# Nanobody substitutions against 7,8-dihydroneopterin aldolase

The target, a 7,8-dihydroneopterin aldolase from Gammaproteobacteria: MDKLQIAGLRVSAVIGVHAWERQLRQPLLIDLSLEMDATAAAASDQIDDALDYGAVARRVTELIETSSFQLIETLAESIASTVLDEFAPASITVKIDKPGAVPRAQGVSIEIKRS

The starting nanobody (VHH): QVQLQESGGGLVQPGSSLRLSCAASGFTFDDFHMHWVRQAPGKGPEWVSIILANIPYTNYATSVKGRFSISRDNPSKTLYLQMNSLRPEDSAVYYCAREESPYGGYSPDDDGLAYRGQGTQVTVSS

Predicted complex (target, then binder):
């Protein structure tokens, strides 16, 4: 199964449980990996036969930037279900990096796979 | 022992600028997100601004965005708030505040900003 990857998508989200987190948007980094079959697009060289990674990135950005979840686990699940429903890949892996989550760390991340 | 000491407040006219400072000691300053909060007479505390420890990120309450700027100097263990275009509604005691833990997280029995100094008074009056 072929993979289409969007790495390091920069977004801003309301995310977290702390009172100050409810009041502002924090930077997140999103990695998406979609399992799909690229054969038809490769054979035709037509954009209509390809998975539109621009549309995926835009839709995921819109979802995140209008969301207000507390947990990165919940956000990751919402992203996964949205991408599966609207773009129908064979599977989706979502990684969310929250760089501000632990002051002494470079970040905390969650990675989930759904099909 | 965690100590935070705010300074730089005063009585100013509307439209003026002030720079607040917060001297920190007794903890590894570099490991903590730092905040400014303020409290006007007869009101509860109002969160003003945050600066993160581990990435170059700042943010502000809507009421001060575009007018206030938070910064930190880790070598001198000092937090700053530059306040421009001051308004009468900015009058308050300003506190710098530290989160309870350098590891993040939230305890239901702890409302977050556990450590703050004595504050510095800012009065904006015509």
């Amino acid at each position: 199964m072929d993979k289409l990857q969007i790495a390091g998508l920069r977004v801003s989200a309301v995310i977290g449980v702390h009172a100050w987190e409810r009041q502002l948007r924090q930077p997140l980094l999103i990695d998406l990996s979609l399992e799909m079959d690229a054969t038809a697009a490769a054979a035709s060289d037509q954009i209509d036969d390809a998975l539109d990674y621009g549309a995926v990135a835009r839709r995921v950005t819109e979802l995140i930037e209008t969301s207000s979840f507390q947990l990165i686990e919940t956000l990751a699940e919402s992203i996964a279900s949205t991408v599966l429903d609207e773009f129908a890949p064979a599977s989706i892996t979502v990684k969310i990096d929250k760089p501000g989550a632990v002051p002494r760390a470079q970040g905390v991340s969650i990675e989930i796979k759904r099909s | 022992q965690v100590q935070l000491q705010e300074s730089g407040g005063g009585l100013v006219q509307p439209g003026s600028s002030l720079r607040l400072s917060c001297a920190a000691s007794g903890f590894t300053f570099d490991d903590f997100h730092m905040h400014w909060v303020r409290q006007a007479p007869g009101k509860g505390p109002e969160w003003v601004s945050i600066i993160l420890a581990n990435i170059p990120y700042t943010n502000y309450a809507t009421s001060v965005k575009g007018r206030f700027s938070i910064s930190r100097d880790n070598p001198s263990k000092t937090l700053y708030l530059q306040m421009n275009s001051l308004r009468p509604e900015d009058s308050a005691v300003y506190y710098c505040a530290r989160e309870e833990s350098p590891y993040g997280g939230y305890s239901p029995d702890d409302d977050g900003l556990a450590y703050r100094g004595q504050g510095t008074q800012v009065t904006v009056s015509s």

The site comprised two stretches of the target: V17 to P27, including a short helix carrying W20, and the loop from P99 to Q106. Numbering is sequential along each chain, not Kabat or IMGT. All structures and binding outcomes here were computed, and none was checked by experiment.

## L52->Y

In the binder's CDR2, L52 only grazed target G100. The predicted affinity conferred by L52->Y exceeded that of the starting design, making this the running best. The tyrosine hydrogen-bonded to target Q26 and packed against P27 and G100. Its longer reach and hydroxyl probably outweighed binder N54's lost contacts with target V102 and P103.

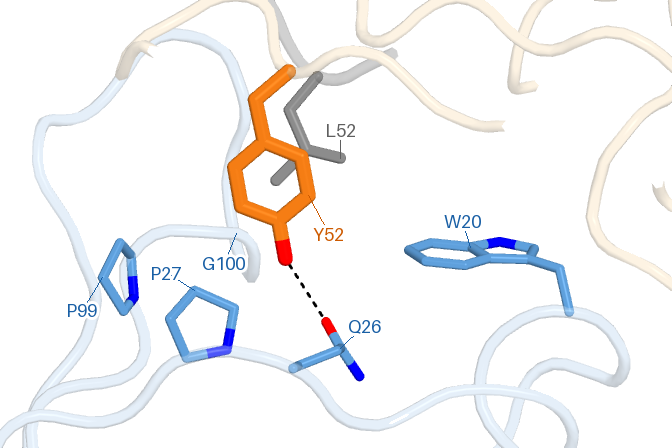
L52->Y, with the old side chain in gray, the new one in orange, and target W20, Q26, P27, P99 and G100 in blue. In every panel, a dashed line is a polar contact in that particular model; the description keeps to bonds found in a majority of the models.

## P102->W

Binder P102, in CDR3, lay against target R104 and shared a backbone hydrogen bond with it. The model's output for P102->W was impaired binding. Tryptophan found no steady contact, and neighboring binder Y103 also let go of target R104, suggesting that the loop had been disturbed.

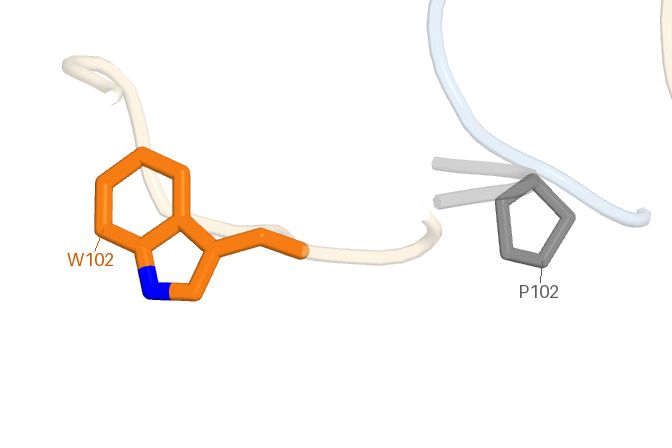
P102->W, with the old binder overlaid on the new pose.

## S101->M

Binder S101, also in CDR3, had no stable target contact. S101->M left the modelled hold on the target far looser than the running best's. Methionine made no contact either, but binder P102 lost its hydrogen bond to target R104, and CDR2 contacts shifted. The small serine may have supported the loop's shape.

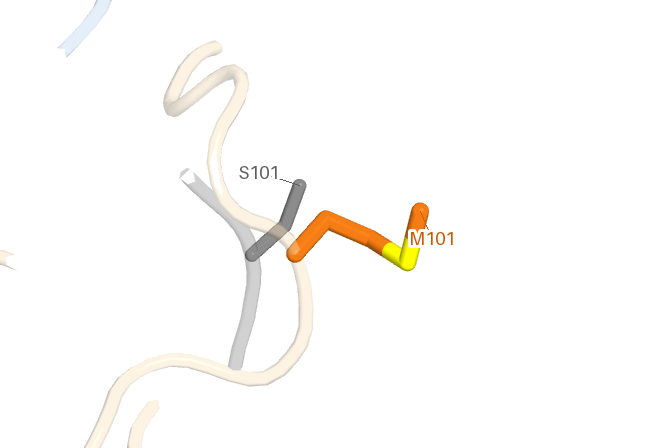
Close-up of S101->M in the binder.

## F32->Y

In CDR1, binder F32 just brushed target P103. The predicted affinity with F32->Y roughly equalled that of the running best, and the substitution was not kept. Tyrosine touched P103 just as lightly, its hydroxyl finding no target partner. Binder Y52 slipped off target P27 at no evident cost.

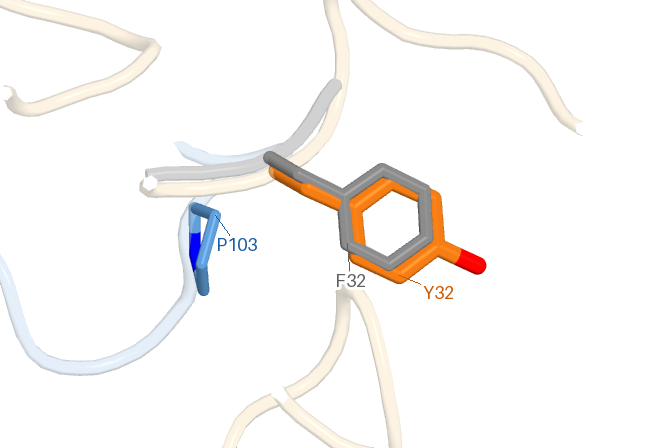
F32->Y beside target P103.

## H33->N

Binder H33, in CDR1, hydrogen-bonded to the backbone of target G100 and rested against P103. For H33->N, the model predicted impaired binding. Asparagine only skimmed both residues, and contacts regained by binder N54 did not compensate. The smaller amide probably could not supply the ring's combination of reach and packing surface.

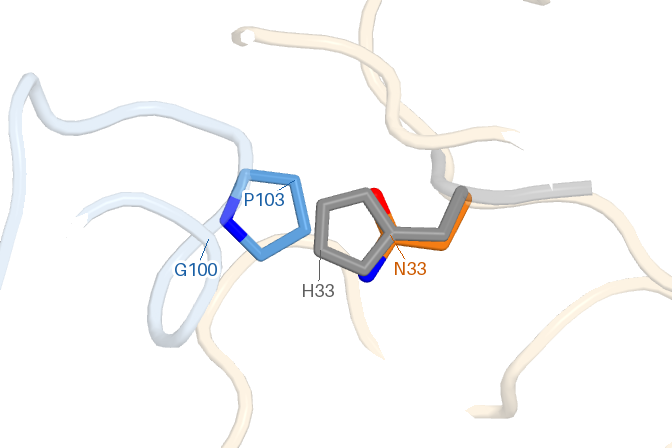
H33->N with target G100 and P103.

## Y52->N

Binder Y52 bridged target Q26, P27 and G100. Y52->N left the predicted hold looser than the running best's. Only a glancing contact with G100 remained, although binder N54 and I55 gained contacts nearby. Like the original leucine, asparagine seemed too short to span both stretches of the site.

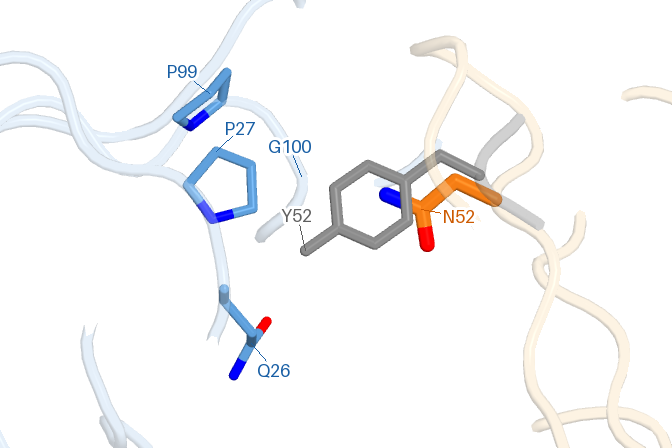
Y52->N with target Q26, P27, P99 and G100.

## Y57->F

In CDR2, binder Y57 hydrogen-bonded to the backbone of target R25 and leaned on P27. The computed affinity with Y57->F about matched that of the running best, which kept its tyrosine. Phenylalanine gave up the hydrogen bond but packed against target Q26 and P27, so the ring apparently mattered more than the hydroxyl.

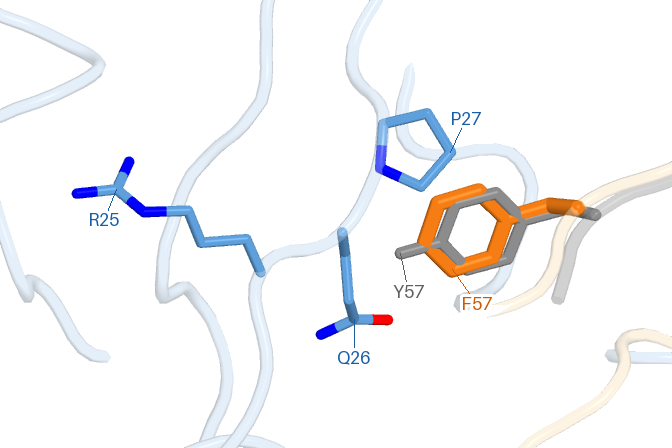
Y57->F with target R25, Q26 and P27.

## P102->V

This design put a small branched residue in place of the binder proline that gripped target R104. The model returned impaired binding for P102->V. Valine lost that grip and merely grazed target A101 and V102, suggesting that bulk was not the only problem at this position.

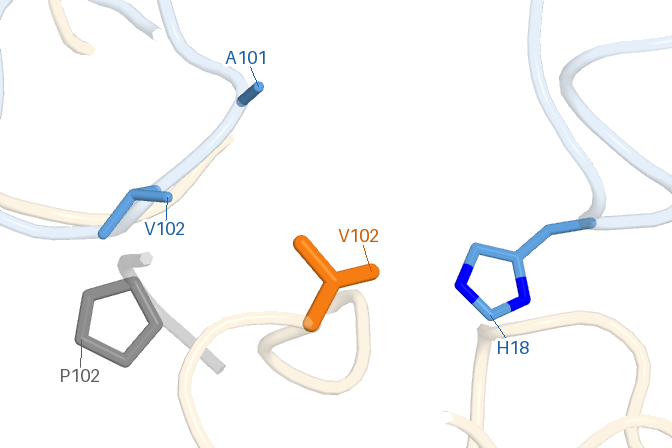
P102->V near target H18, A101 and V102, with the old binder superimposed on the new pose.

## P102->I

Isoleucine next replaced the same proline opposite target R104. P102->I loosened the modelled hold relative to the running best. Isoleucine preserved both the backbone hydrogen bond and the packing, while binder D31 stopped packing against target R104, and binder Y52 against target P27. These modest changes did not clearly explain the result.

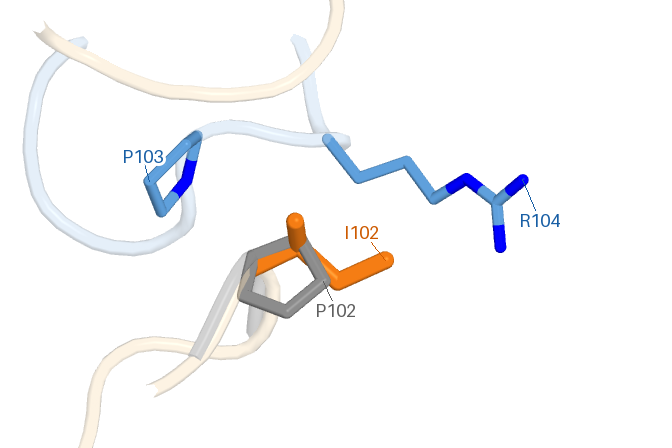
P102->I with target P103 and R104.

## P102->Y

Here tyrosine replaced binder P102, the partner of target R104. The predicted affinity conferred by P102->Y trailed that of the running best. Tyrosine made no lasting contact, and CDR1 and CDR2 contacts rearranged along the target loop. Since W, V, I and Y all fell short, proline's constrained backbone was probably helping to shape CDR3.

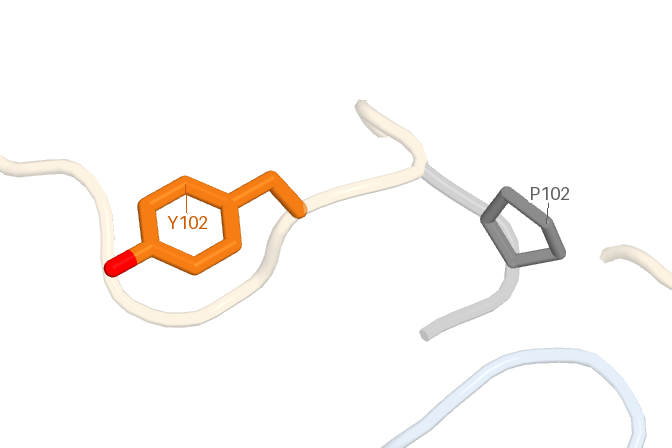
P102->Y, with the old binder laid over the new pose.

## A53->W

Binder A53, in CDR2, made only slight contact with target P103. The model's verdict on A53->W was impaired binding. Yet tryptophan hydrogen-bonded to the backbone of target G100 and packed against G100, P103, R104 and A105. Meanwhile binder H33, Y52 and N54 lost contacts with target P103, G100 and P99, respectively. The large ring may have gained its contacts by displacing better ones.

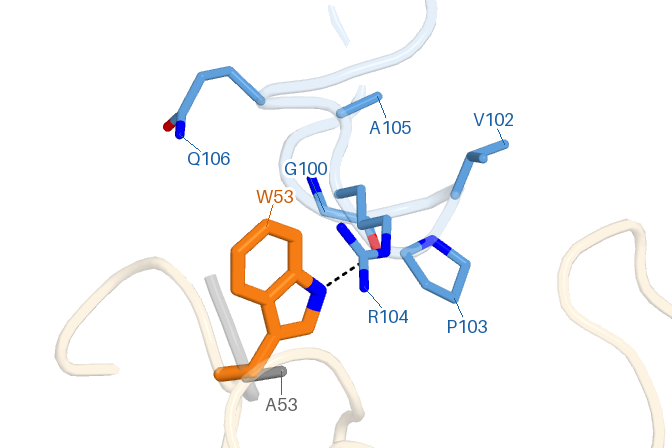
A53->W with target G100 and V102 through Q106.

## D111->Y

In CDR3, binder D111 lightly touched target H18, A19 and W20. D111->Y left the computed hold looser than the running best's. Tyrosine packed against A19, while CDR2 traded contacts, including the loss of binder N54's bond to target P99. A slight shift of the binder could have been responsible, but the cause was unclear.

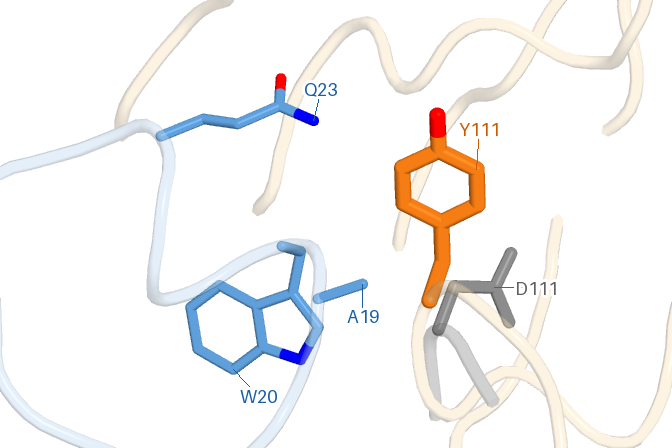
D111->Y with target A19, W20 and Q23.

## S107->E

Binder S107, in CDR3, scarcely reached target H18. The expected affinity with S107->E was about equal to that of the running best, so serine stayed. Glutamate had no steady target contact, and its charge probably faced solvent.

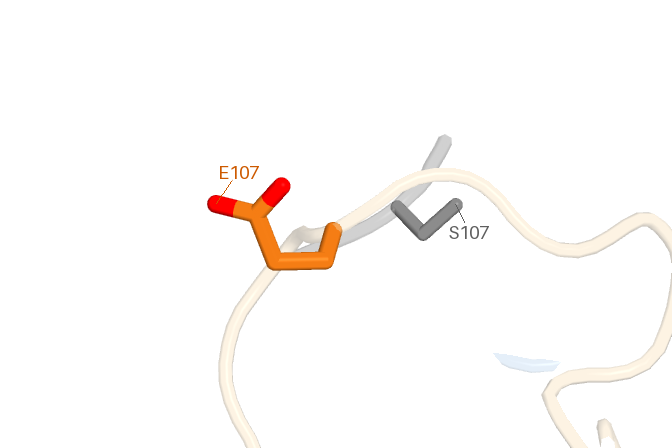
S107->E, with the old binder aligned onto the new pose.

## G105->D

Binder G105, in CDR3, hydrogen-bonded through its backbone to target H18. For G105->D, the model predicted improved binding, and the substitution joined Y52 in the running best. Aspartate kept the backbone bond. Binder G104 gained its own to target H18, binder Y106 packed against that histidine, and binder H33 reached target W20. The carboxylate had no target partner, so it may have acted by settling the loop.

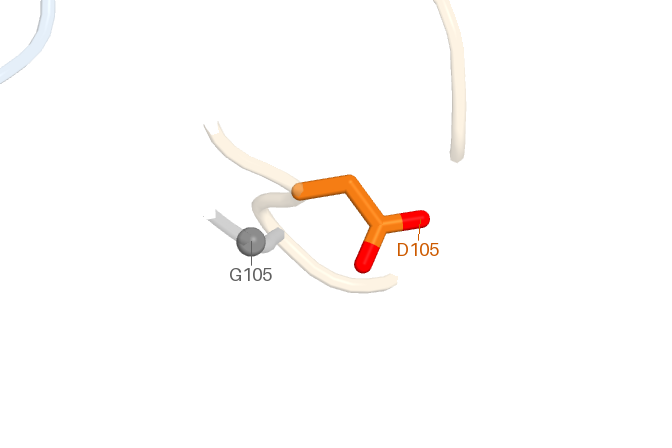
Close-up of G105->D in the binder.

## H35->M

Binder H35, at the end of CDR1, sat against target W20. H35->M left the predicted hold far tighter than the running best's and was kept. Methionine also packed against W20, while the binder's framework engaged further: P45 and W47 made backbone hydrogen bonds to target Q23, and W47 reached target A19. Binder H33 lost its contact with target W20, and binder Y57 its bond to target R25. A flexible, nonpolar side chain probably fitted the indole better and let the helix sit closer to the framework.

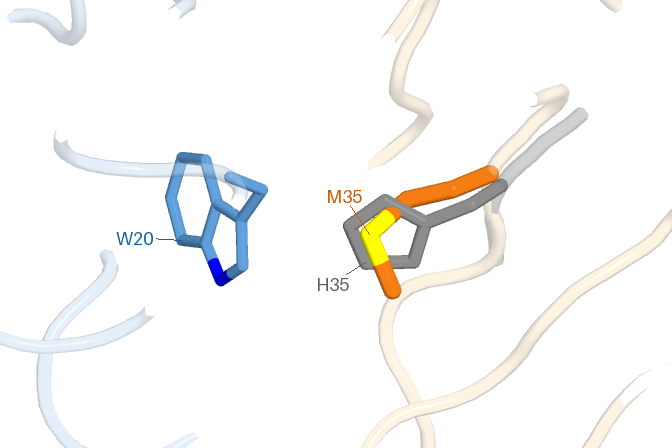
H35->M against target W20.

## L52->Y/G105->D/H35->M

The best design overall combined these substitutions. It was predicted to bind far better than the start, and its interface was modelled with confidence.

Its sequence: QVQLQESGGGLVQPGSSLRLSCAASGFTFDDFHMMWVRQAPGKGPEWVSIIYANIPYTNYATSVKGRFSISRDNPSKTLYLQMNSLRPEDSAVYYCAREESPYGDYSPDDDGLAYRGQGTQVTVSS

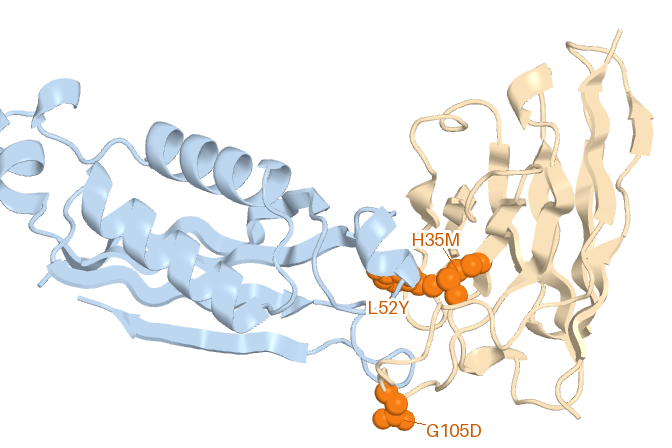
The whole complex, with the target in pale blue, the binder in pale orange and L52->Y/G105->D/H35->M as orange spheres.

## What this target wants from a binder

The predictions favored a largely nonpolar pocket around target W20, built from binder M35, W47, I50 and Y52, with binder E99 supplying a hydrogen bond. Tyrosine at binder position 52 also linked target Q26, P27 and G100, which leucine and asparagine did not. At binder position 57, either Y or F served.

Along the target's P99 to Q106 loop, the favored design used binder H33 and N54 to hydrogen-bond to the backbone. Target R104 was held by a salt bridge from binder D31 and by packing from binder P102 and Y103. Near target H18, the predictions preferred aspartate to glycine at binder position 105, apparently for an indirect reason, since binder G104 and Y106 made the contacts in the final complex.

The substitutions to avoid, by these predictions, were replacing binder P102, shrinking H33 or Y52 to asparagine, and adding bulk at A53, D111 or especially S101. A residue with little target contact was not necessarily free to change, and extra contacts did not guarantee better predicted binding.